# Minibinder design review: Streptomyces siderophore-interacting protein

The target is a siderophore-interacting protein from Streptomyces.

Target sequence: MSTDDAFAEAYRAHYWAVSRFVARRLDGQAHEVEEVVAEVFSTAWRRRAELPETPLPWLYGVARNCLANTVRGLGRYRRLLHRLGNHEAARRDLTVQSPDAERPGSWVHEALARLSPADQEVLRLTAWEELGIDELAVALGCGRSAAAMRLHRARGRLRTQIERMRQKGTTRPEAPPRSESPPPRSDAPPPRAPSPGPTRLSPHPVPTRAGGRRHV

Starting binder: MSFAEEFRRIAREAEGKDPEEFLLRRVRRGRGNAAMKLLYISQALPSLDPEERLRMNRRVIERLRRAGEIDEESYRLFMVMLRVLERRLRR

Predicted structure:
């Protein structure tokens, strides 16, 4: 199969999954979804010689990079609006408060929000996209052992945050213990190294202890 | 917002309009690759069967090309996509 045909089959097979991935992270900003999805697949087309035989985790990596660029662009826009005194527009564009934090189990979502962006991303990739360790490694652009270690640490940090919230009972938890930077900025194209996803799309239960999915 | 809700919004924008002209106008708007946006947006038009959608998409991309609004690489990408999608519509 030619690299052109391999791209077309990857698009056909995975277009909806990539679109859902992006939409979940842009919280219903529909105009941004279609533009980000277009960028993901135009990037994948330019890099189609690197397309793996199992392309979806790699496409998630590309999507994470495109989302990071989009969020940085929105952040620059918000900072510009702040300097011009228009804070309301910046808040609408970039600051998303999930009303789901008010539901039973919301303390799990609140604890997740306090983790570093890198930890949140690892947990979302395994919970929302249901990636196994090998797929997570591809999406993160790291080795299998490194992906497993990142997931283990992220789960541990989530448990710690949940315990802190239980001990305090009536007070809001503290800010996340550490903010880890995403992988290198999007100006360095990832050959197989994805960037973290920036946003949540919709309310959902976050299964922090989802059973492992092992693939042969 | 759910992914289905986004498509319903696009479909509502298309109501009462010629589908080909709607697609042409819509893909010209904003940033991003027009060929990829065309493939995305045309799927939100529920009144078209798959063969009609492919024929219309072909007409739109050719109009964009004649207008100088897509580059050669994007045109090649789109024609590859059409070839693969047509193979799936065999009788």
């Amino acid at each position: 199969m030619s690299t052109d045909d391999a791209f077309a089959e990857a698009y056909r097979a995975h277009y909806w999954a990539v679109s859902r991935f992006v939409a979940r992270r842009l919280d219903g900003q529909a105009h941004e979804v279609e533009e980000v999805v277009a960028e993901v697949f135009s990037t994948a087309w330019r890099r189609r010689a690197e397309l793996p035989e199992t392309p979806l985790p790699w496409l998630y990596g590309v999507a994470r990079n495109c989302l990071a660029n989009t969020v940085r662009g929105l952040g620059r826009y918000r900072r510009l609006l702040h300097r011009l005194g228009n804070h309301e527009a910046a808040r609408r564009d970039l600051t998303v408060q999930s009303p789901d934090a008010e539901r039973p189990g919301s303390w799990v979502h609140e604890a997740l929000a306090r983790l570093s962006p890198a930890d949140q991303e690892v947990l979302r990739l395994t919970a929302w996209e249901e990636l196994g360790i090998d797929e997570l490694a591809v999406a993160l652009g790291c080795g299998r052992s490194a992906a497993a270690m990142r997931l283990h640490r992220a789960r541990g940090r989530l448990r710690t945050q949940i315990e802190r919230m239980r001990q305090k009972g009536t007070t809001r938890p503290e800010a996340p213990p550490r903010s880890e930077s995403p992988p290198p900025r999007s100006d360095a194209p990832p050959p197989r190294a994805p960037s973290p996803g920036p946003t949540r799309l919709s309310p959902h239960p976050v299964p922090t202890r989802a059973g492992g999915r092992r693939h042969v | 917002m759910s992914f289905a809700e986004e498509f319903r919004r696009i479909a509502r924008e298309a109501e009462g309009k010629d589908p080909e002209e709607f697609l042409l106008r819509r893909v010209r708007r904003g940033r991003g690759n027009a060929a990829m946006k065309l493939l995305y947006i045309s799927q939100a038009l529920p009144s078209l069967d798959p063969e009609e959608r492919l024929r219309m998409n072909r007409r739109v991309i050719e109009r964009l090309r004649r207008a100088g609004e897509i580059d050669e690489e994007s045109y090649r990408l789109f024609m590859v996509m059409l070839r693969v999608l047509e193979r799936r519509l065999r009788r």

Nothing here has been assayed; all structures and effects on binding are a model's predictions.

## Trial 1

Were the binder to take on isoleucine in place of Arg26 and glutamate in place of Arg83, the predicted result would be a large loss of binding. The arginines form salt bridges with the target's Glu34 and Asp5, respectively. Isoleucine cannot pair with an acid and glutamate may repel one, but the variant has no reliable placement to confirm this. The starting binder remains the working design.

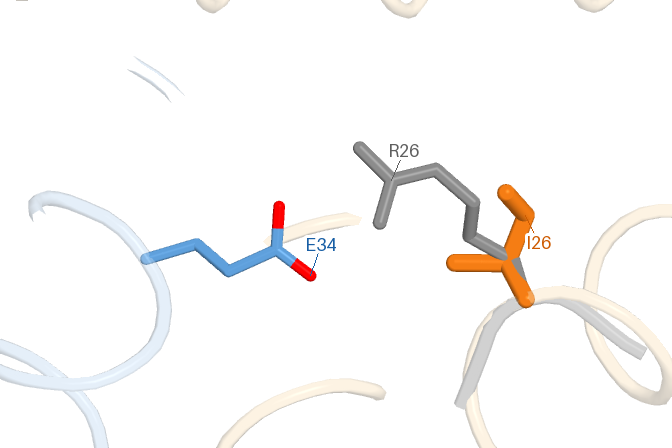
Isoleucine (orange) in place of Arg26 (gray), overlaid on the earlier pose, with target Glu34 (blue). Only one of the repeated predictions is pictured each time, with dashes for its possible hydrogen bonds; only those that persist from model to model count as bonds in the text.

## Trial 2

Modelled with the target, the variant with histidine in place of Gly30 and tyrosine in place of Arg31 seems a far weaker binder. In this binder loop, Gly30 only grazes the target, while Arg31 pairs with target Glu32 and Glu35. The new contacts are uncertain; lost charge or reduced loop flexibility could be responsible. Neither substitution is kept.

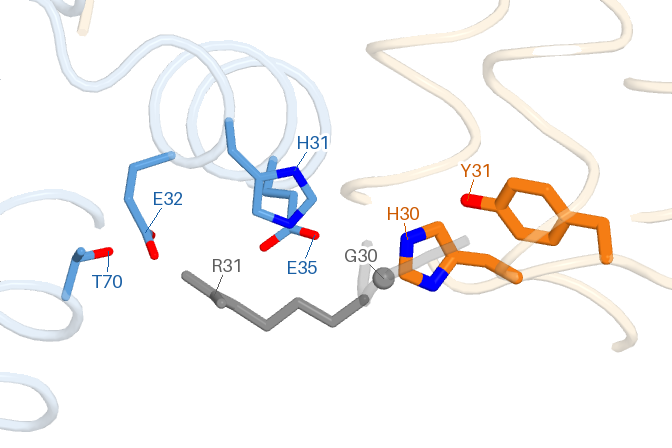
Histidine and tyrosine in place of Gly30 and Arg31, overlaid on the earlier pose, with target Glu32 and Glu35.

## Trial 3

The binder receives methionine in place of both Arg26 and Arg76, and its predicted affinity holds about steady. Salt bridges to target Glu34 and Asp4 disappear, but the binder shifts and its Arg9 takes over at Glu34, which may compensate. Neither arginine appears indispensable, though the working design retains both.

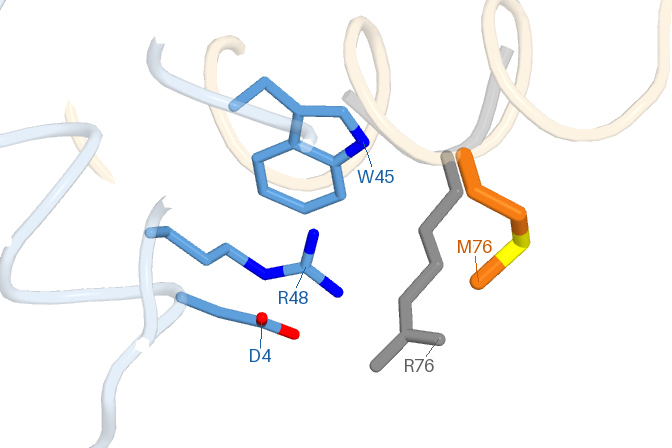
Methionine in place of Arg76, with target Asp4, Trp45 and Arg48.

## Trial 4

With tyrosine in place of both Phe7 and Ile41, the binder is expected to associate far less readily than the working design. The original residues rest against target Trp16 and Glu34, respectively. A larger ring at position 41 may crowd the interface, although no dependable complex emerges to show it. Both substitutions are dropped.

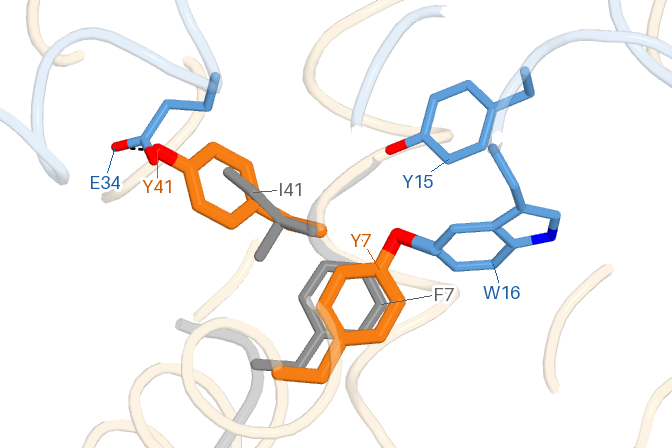
Tyrosines in place of binder Phe7 and Ile41, with target Tyr15, Trp16 and Glu34.

## Trial 5

Giving the binder leucine in place of Met36 and aspartate in place of Arg88 would improve predicted binding. Leu36, on the third helix, keeps methionine's contacts with target Tyr11, Ala38 and Phe41 and adds Ser42. On the fifth helix, Asp88 forms a salt bridge with target Arg12, where Arg88 sets two positive charges side by side. Turning repulsion into attraction is a plausible gain, though the two effects cannot be separated. This becomes the working design.

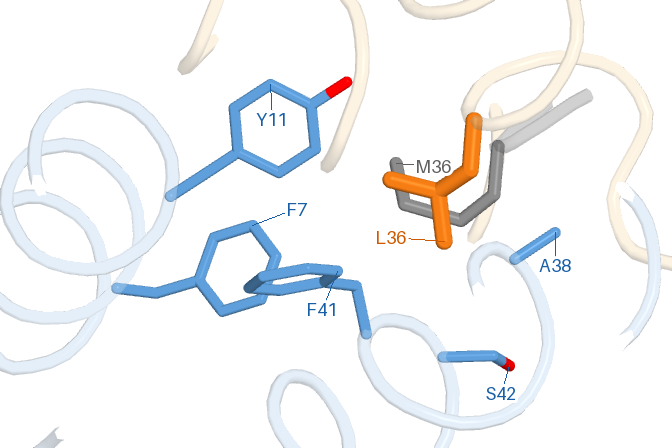
Leucine in place of Met36, with target Tyr11, Ala38, Phe41 and Ser42.

## Trial 6

The variant with methionine in place of Arg76 and glutamate in place of Asp88 appears, as modelled, to be a weaker binder. Met76 still touches target Trp45 but gives up the salt bridge to Asp4. The longer Glu88 keeps its bridge to target Arg12 yet approaches target Glu9, which may repel it. The working design stands.

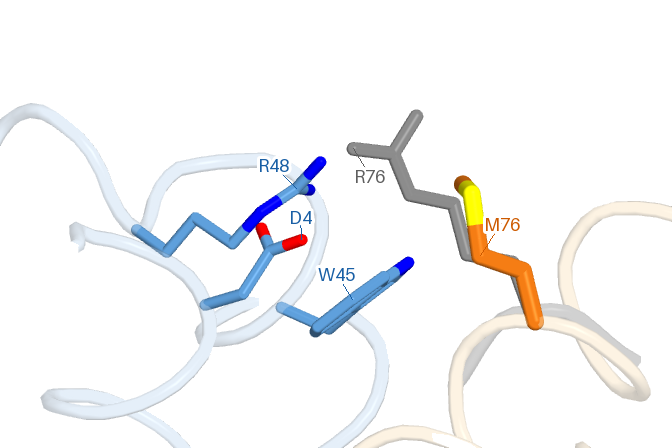
Methionine in place of Arg76, with target Asp4, Trp45 and Arg48.

## Trial 7

The binder is modified with lysine in place of Glu6 and tyrosine in place of Leu39, and its computed affinity falls sharply. The local contacts do not explain this: Lys6 turns a like-charge encounter with target Glu34 into a salt bridge, and Tyr39 reaches target Tyr15 as well as Tyr11. Elsewhere, binder Gln43 loses target Tyr15 and binder Met81 loses target Phe7 and Ala8, so the added bulk may disturb neighbouring packing. Neither substitution carries forward.

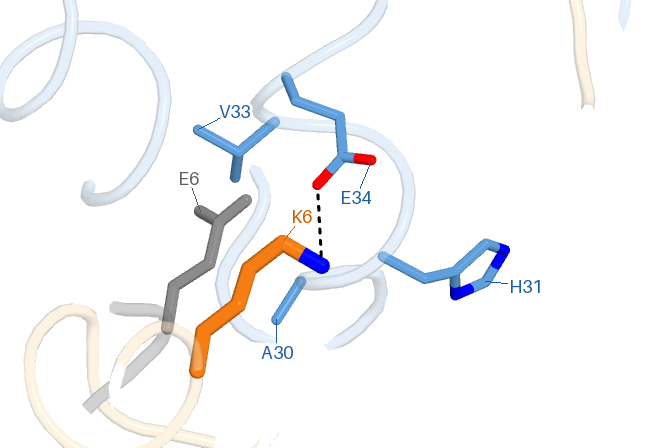
Lysine in place of Glu6, with target Ala30, Val33 and Glu34.

## Trial 8

With leucine in place of Phe3 and glutamate in place of Lys37, the binder is predicted to associate much less readily. Position 3 still meets target Trp16 and Ser19, and position 37 target Ala38, but the binder moves and its Arg31 loses a backbone hydrogen bond with target Glu35. An acid near that acidic stretch may be unwelcome, or leucine may cover the tryptophan less well. Both are set aside.

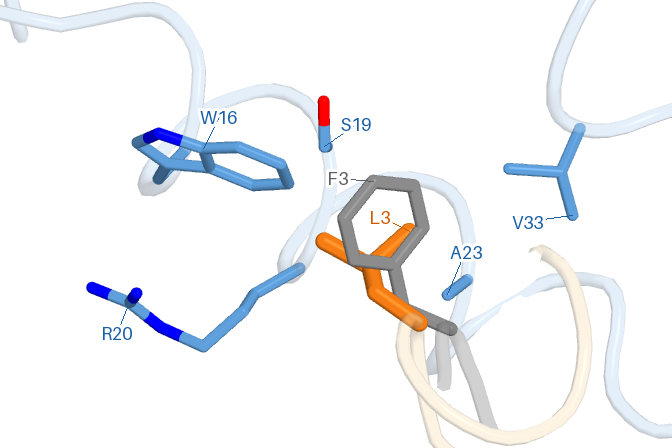
Leucine in place of Phe3, the old binder overlaid on the new pose, with target Trp16 and Ser19.

## Trial 9

Were the binder to carry valine in place of Gln43 and asparagine in place of Arg53, a large loss of binding would be expected. Position 43 leaves target Tyr15 for Trp16 and Pro194, while position 53, previously without a stable partner, meets target Arg200 and Leu201. These additions apparently fail to offset a shift that breaks the salt bridge between binder Arg31 and target Glu35. The working design is unchanged.

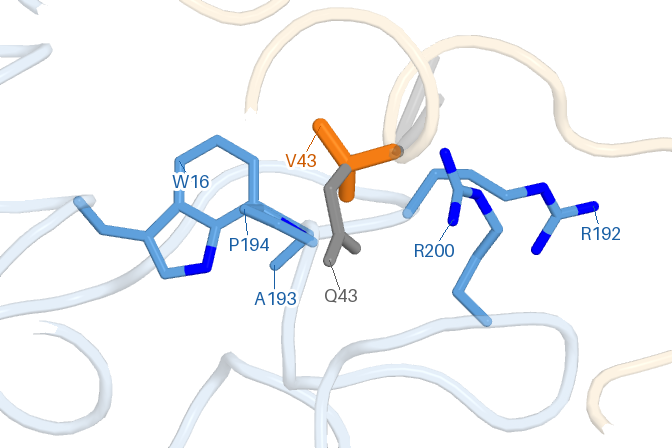
Valine in place of Gln43, the old binder overlaid on the new pose, with target Trp16 and Pro194.

## Trial 10

In the model, the variant with proline in place of Met1 and tyrosine in place of Arg53 looks a much weaker binder. Met1 touches target Ala30 and makes a backbone hydrogen bond with target Asp27; Arg53 has no lasting contact. The variant cannot be placed with confidence, so the cause stays open, and neither substitution is retained.

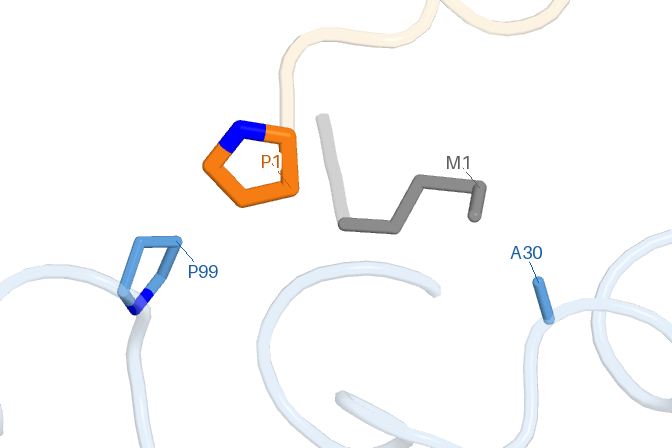
Proline in place of Met1, with target Ala30 and Pro99.

## Trial 11

The binder takes aspartate in place of both Arg26 and Val84, and its predicted affinity drops steeply. In the working design, these positions meet target Glu34 and Ala8, respectively. No trustworthy pose results, but one aspartate would presumably face another acid while the other would put charge against a nonpolar methyl group. Both are discarded.

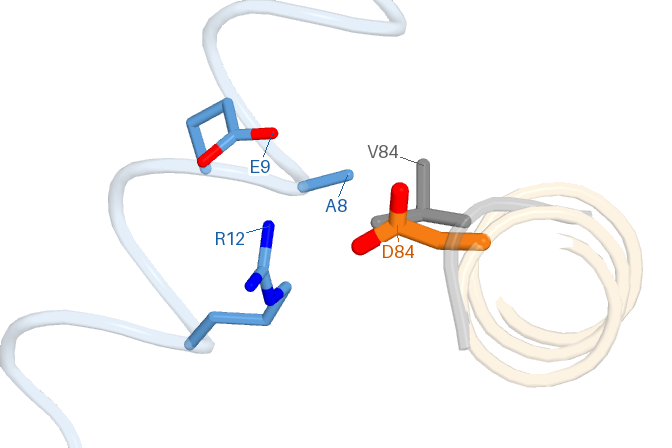
Aspartate in place of Val84, overlaid on the earlier pose, with target Ala8, Glu9 and Arg12.

## Trial 12

With valine in place of Glu6 and isoleucine in place of Met81, the binder is expected to associate more readily than the working design. Val6, on the first helix, removes a negative charge beside target Glu34 and lies against Ala30 as well as Val33, a patch that likely suits a small hydrophobic residue. Ile81 keeps target Phe7 and Tyr11 but releases Ala8. As the binder resettles, its Met1 gains a backbone hydrogen bond with target Ala23. Both substitutions enter the working design, their separate contributions unknown.

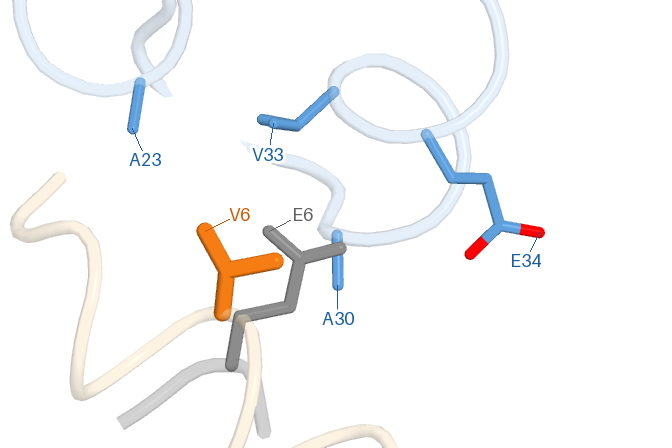
Valine in place of Glu6, with target Ala30, Val33 and Glu34.

## Trial 13

Putting methionine in place of Lys37 and glycine in place of Ile81 would bring a large predicted loss of binding. Met37 settles against target Glu35, which lysine only brushes. Gly81 has no side chain to cover target Phe7 and Tyr11 and may also loosen its helix, making it the likelier cause. The working design keeps lysine and isoleucine.

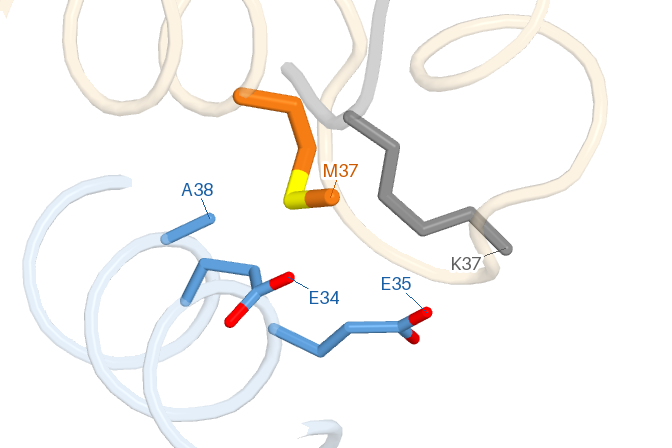
Methionine in place of Lys37, with target Glu34, Glu35 and Ala38.

## Trial 14

Modelled in complex, the variant with tyrosine in place of Phe7 and phenylalanine in place of Tyr40 seems little different as a binder. Position 7 trades packing against target Trp16 for a hydrogen bond to Tyr15. Phe40 loses the hydrogen bond to target Ser19 but keeps the ring's contacts with Tyr15, Glu34 and Val37 and adds Val33. Neither is adopted, though tolerance of Tyr7 here points to Tyr41 as the likelier problem in trial 4.

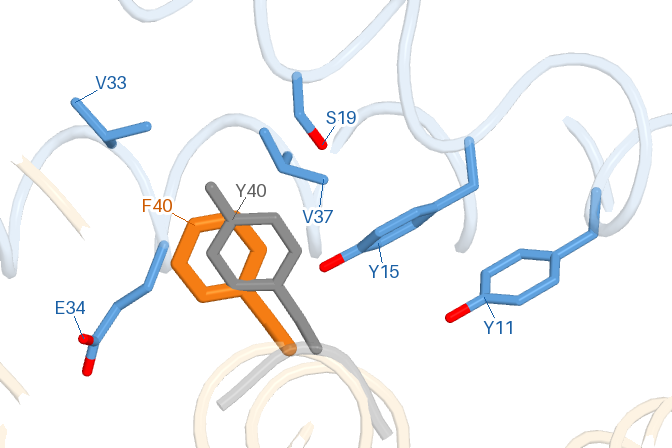
Phenylalanine in place of Tyr40, with target Tyr15, Ser19, Val33, Glu34 and Val37.

## Trial 15

The binder is altered with proline in place of Arg26 and tyrosine in place of Leu85, and its computed affinity falls. Tyr85 gains a contact with target Tyr11 that leucine lacks, while Pro26 gives up the salt bridge to target Glu34. Since trial 3 tolerates losing that bridge, proline's distortion of the second helix may matter more. The working design stays as it is.

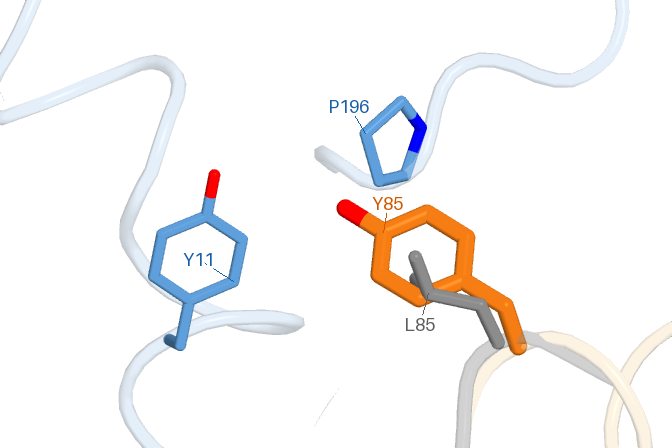
Tyrosine in place of Leu85, the old binder overlaid on the new pose, with target Tyr11 and Pro196.

## Trial 16

With phenylalanine in place of Tyr40 and glutamate in place of Gln43, the binder is predicted to associate about as readily as before. Both positions lose target Tyr15, and the hydrogen bond to Ser19 goes, but Phe40 covers target Val33, Glu34 and Val37. The tyrosine hydroxyl again appears optional. Neither substitution is taken up.

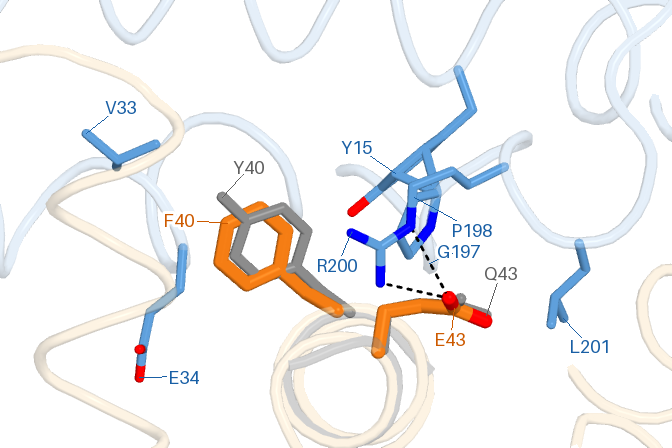
Phenylalanine and glutamate in place of Tyr40 and Gln43, the old binder overlaid on the new pose, with target Tyr15, Val33 and Glu34.

## Trial 17

Were the binder to take on glutamate in place of Gln43 and glutamine in place of Ser47, predicted binding would be essentially unchanged. Glu43 rests on target Tyr15 as glutamine does, and loop position 47 makes no consistent contact either way. Binder Phe7 slips off target Trp16 without evident net cost. The working design is retained.

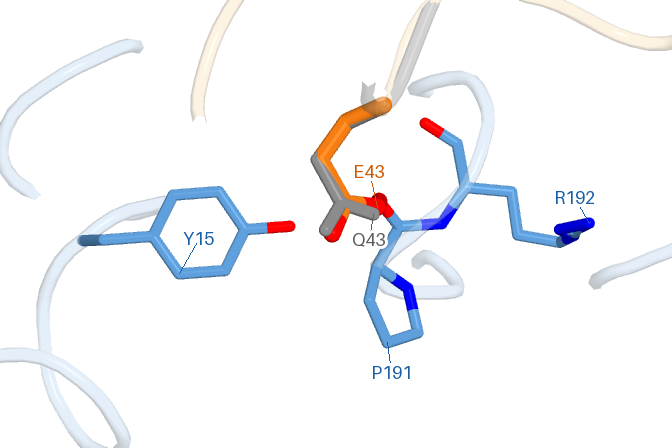
Glutamate in place of Gln43, the old binder overlaid on the new pose, with target Tyr15, Pro191 and Arg192.

## The resulting design

The best design is that of trial 12, carrying Val6, Leu36, Ile81 and Asp88. It is predicted to bind far better than the starting binder, with a confidently modelled interface.

Final sequence: MSFAEVFRRIAREAEGKDPEEFLLRRVRRGRGNAALKLLYISQALPSLDPEERLRMNRRVIERLRRAGEIDEESYRLFMVILRVLERDLRR

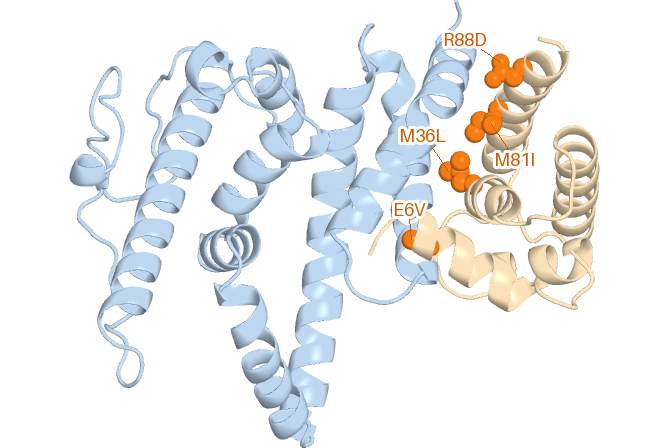
The final complex, with the target pale blue, the binder pale orange and the substituted side chains as orange spheres.

## What this target wants

The predictions favor hydrophobic cover for the target's helical face. Binder Phe3 and Phe7 meet target Trp16, Val6 meets target Ala30 and Val33, and Leu36 meets target Ala38 and Phe41. Either tyrosine or phenylalanine serves at binder position 40, against target Val37. On the binder's fifth helix, aliphatic residues at 77, 80, 81 and 84 cover target Phe7, Ala8, Tyr11 and Trp45.

Around this core, they favor complementary charge: binder Arg31 by target Glu35 and Glu39, and a short acid at position 88 by target Arg12. Binder Arg26 and Arg76 pair with target Glu34 and Asp4 but appear more replaceable.

Because substitutions come in pairs, the cautions are inferences. The predictions disfavor acids at binder positions 26, 37, 83 and 84, bulky rings at 39 and 41, glycine or proline in the contacting helices, and disruption of the Gly30–Arg31 loop. They also suggest that a new contact seldom repays the loss of established packing.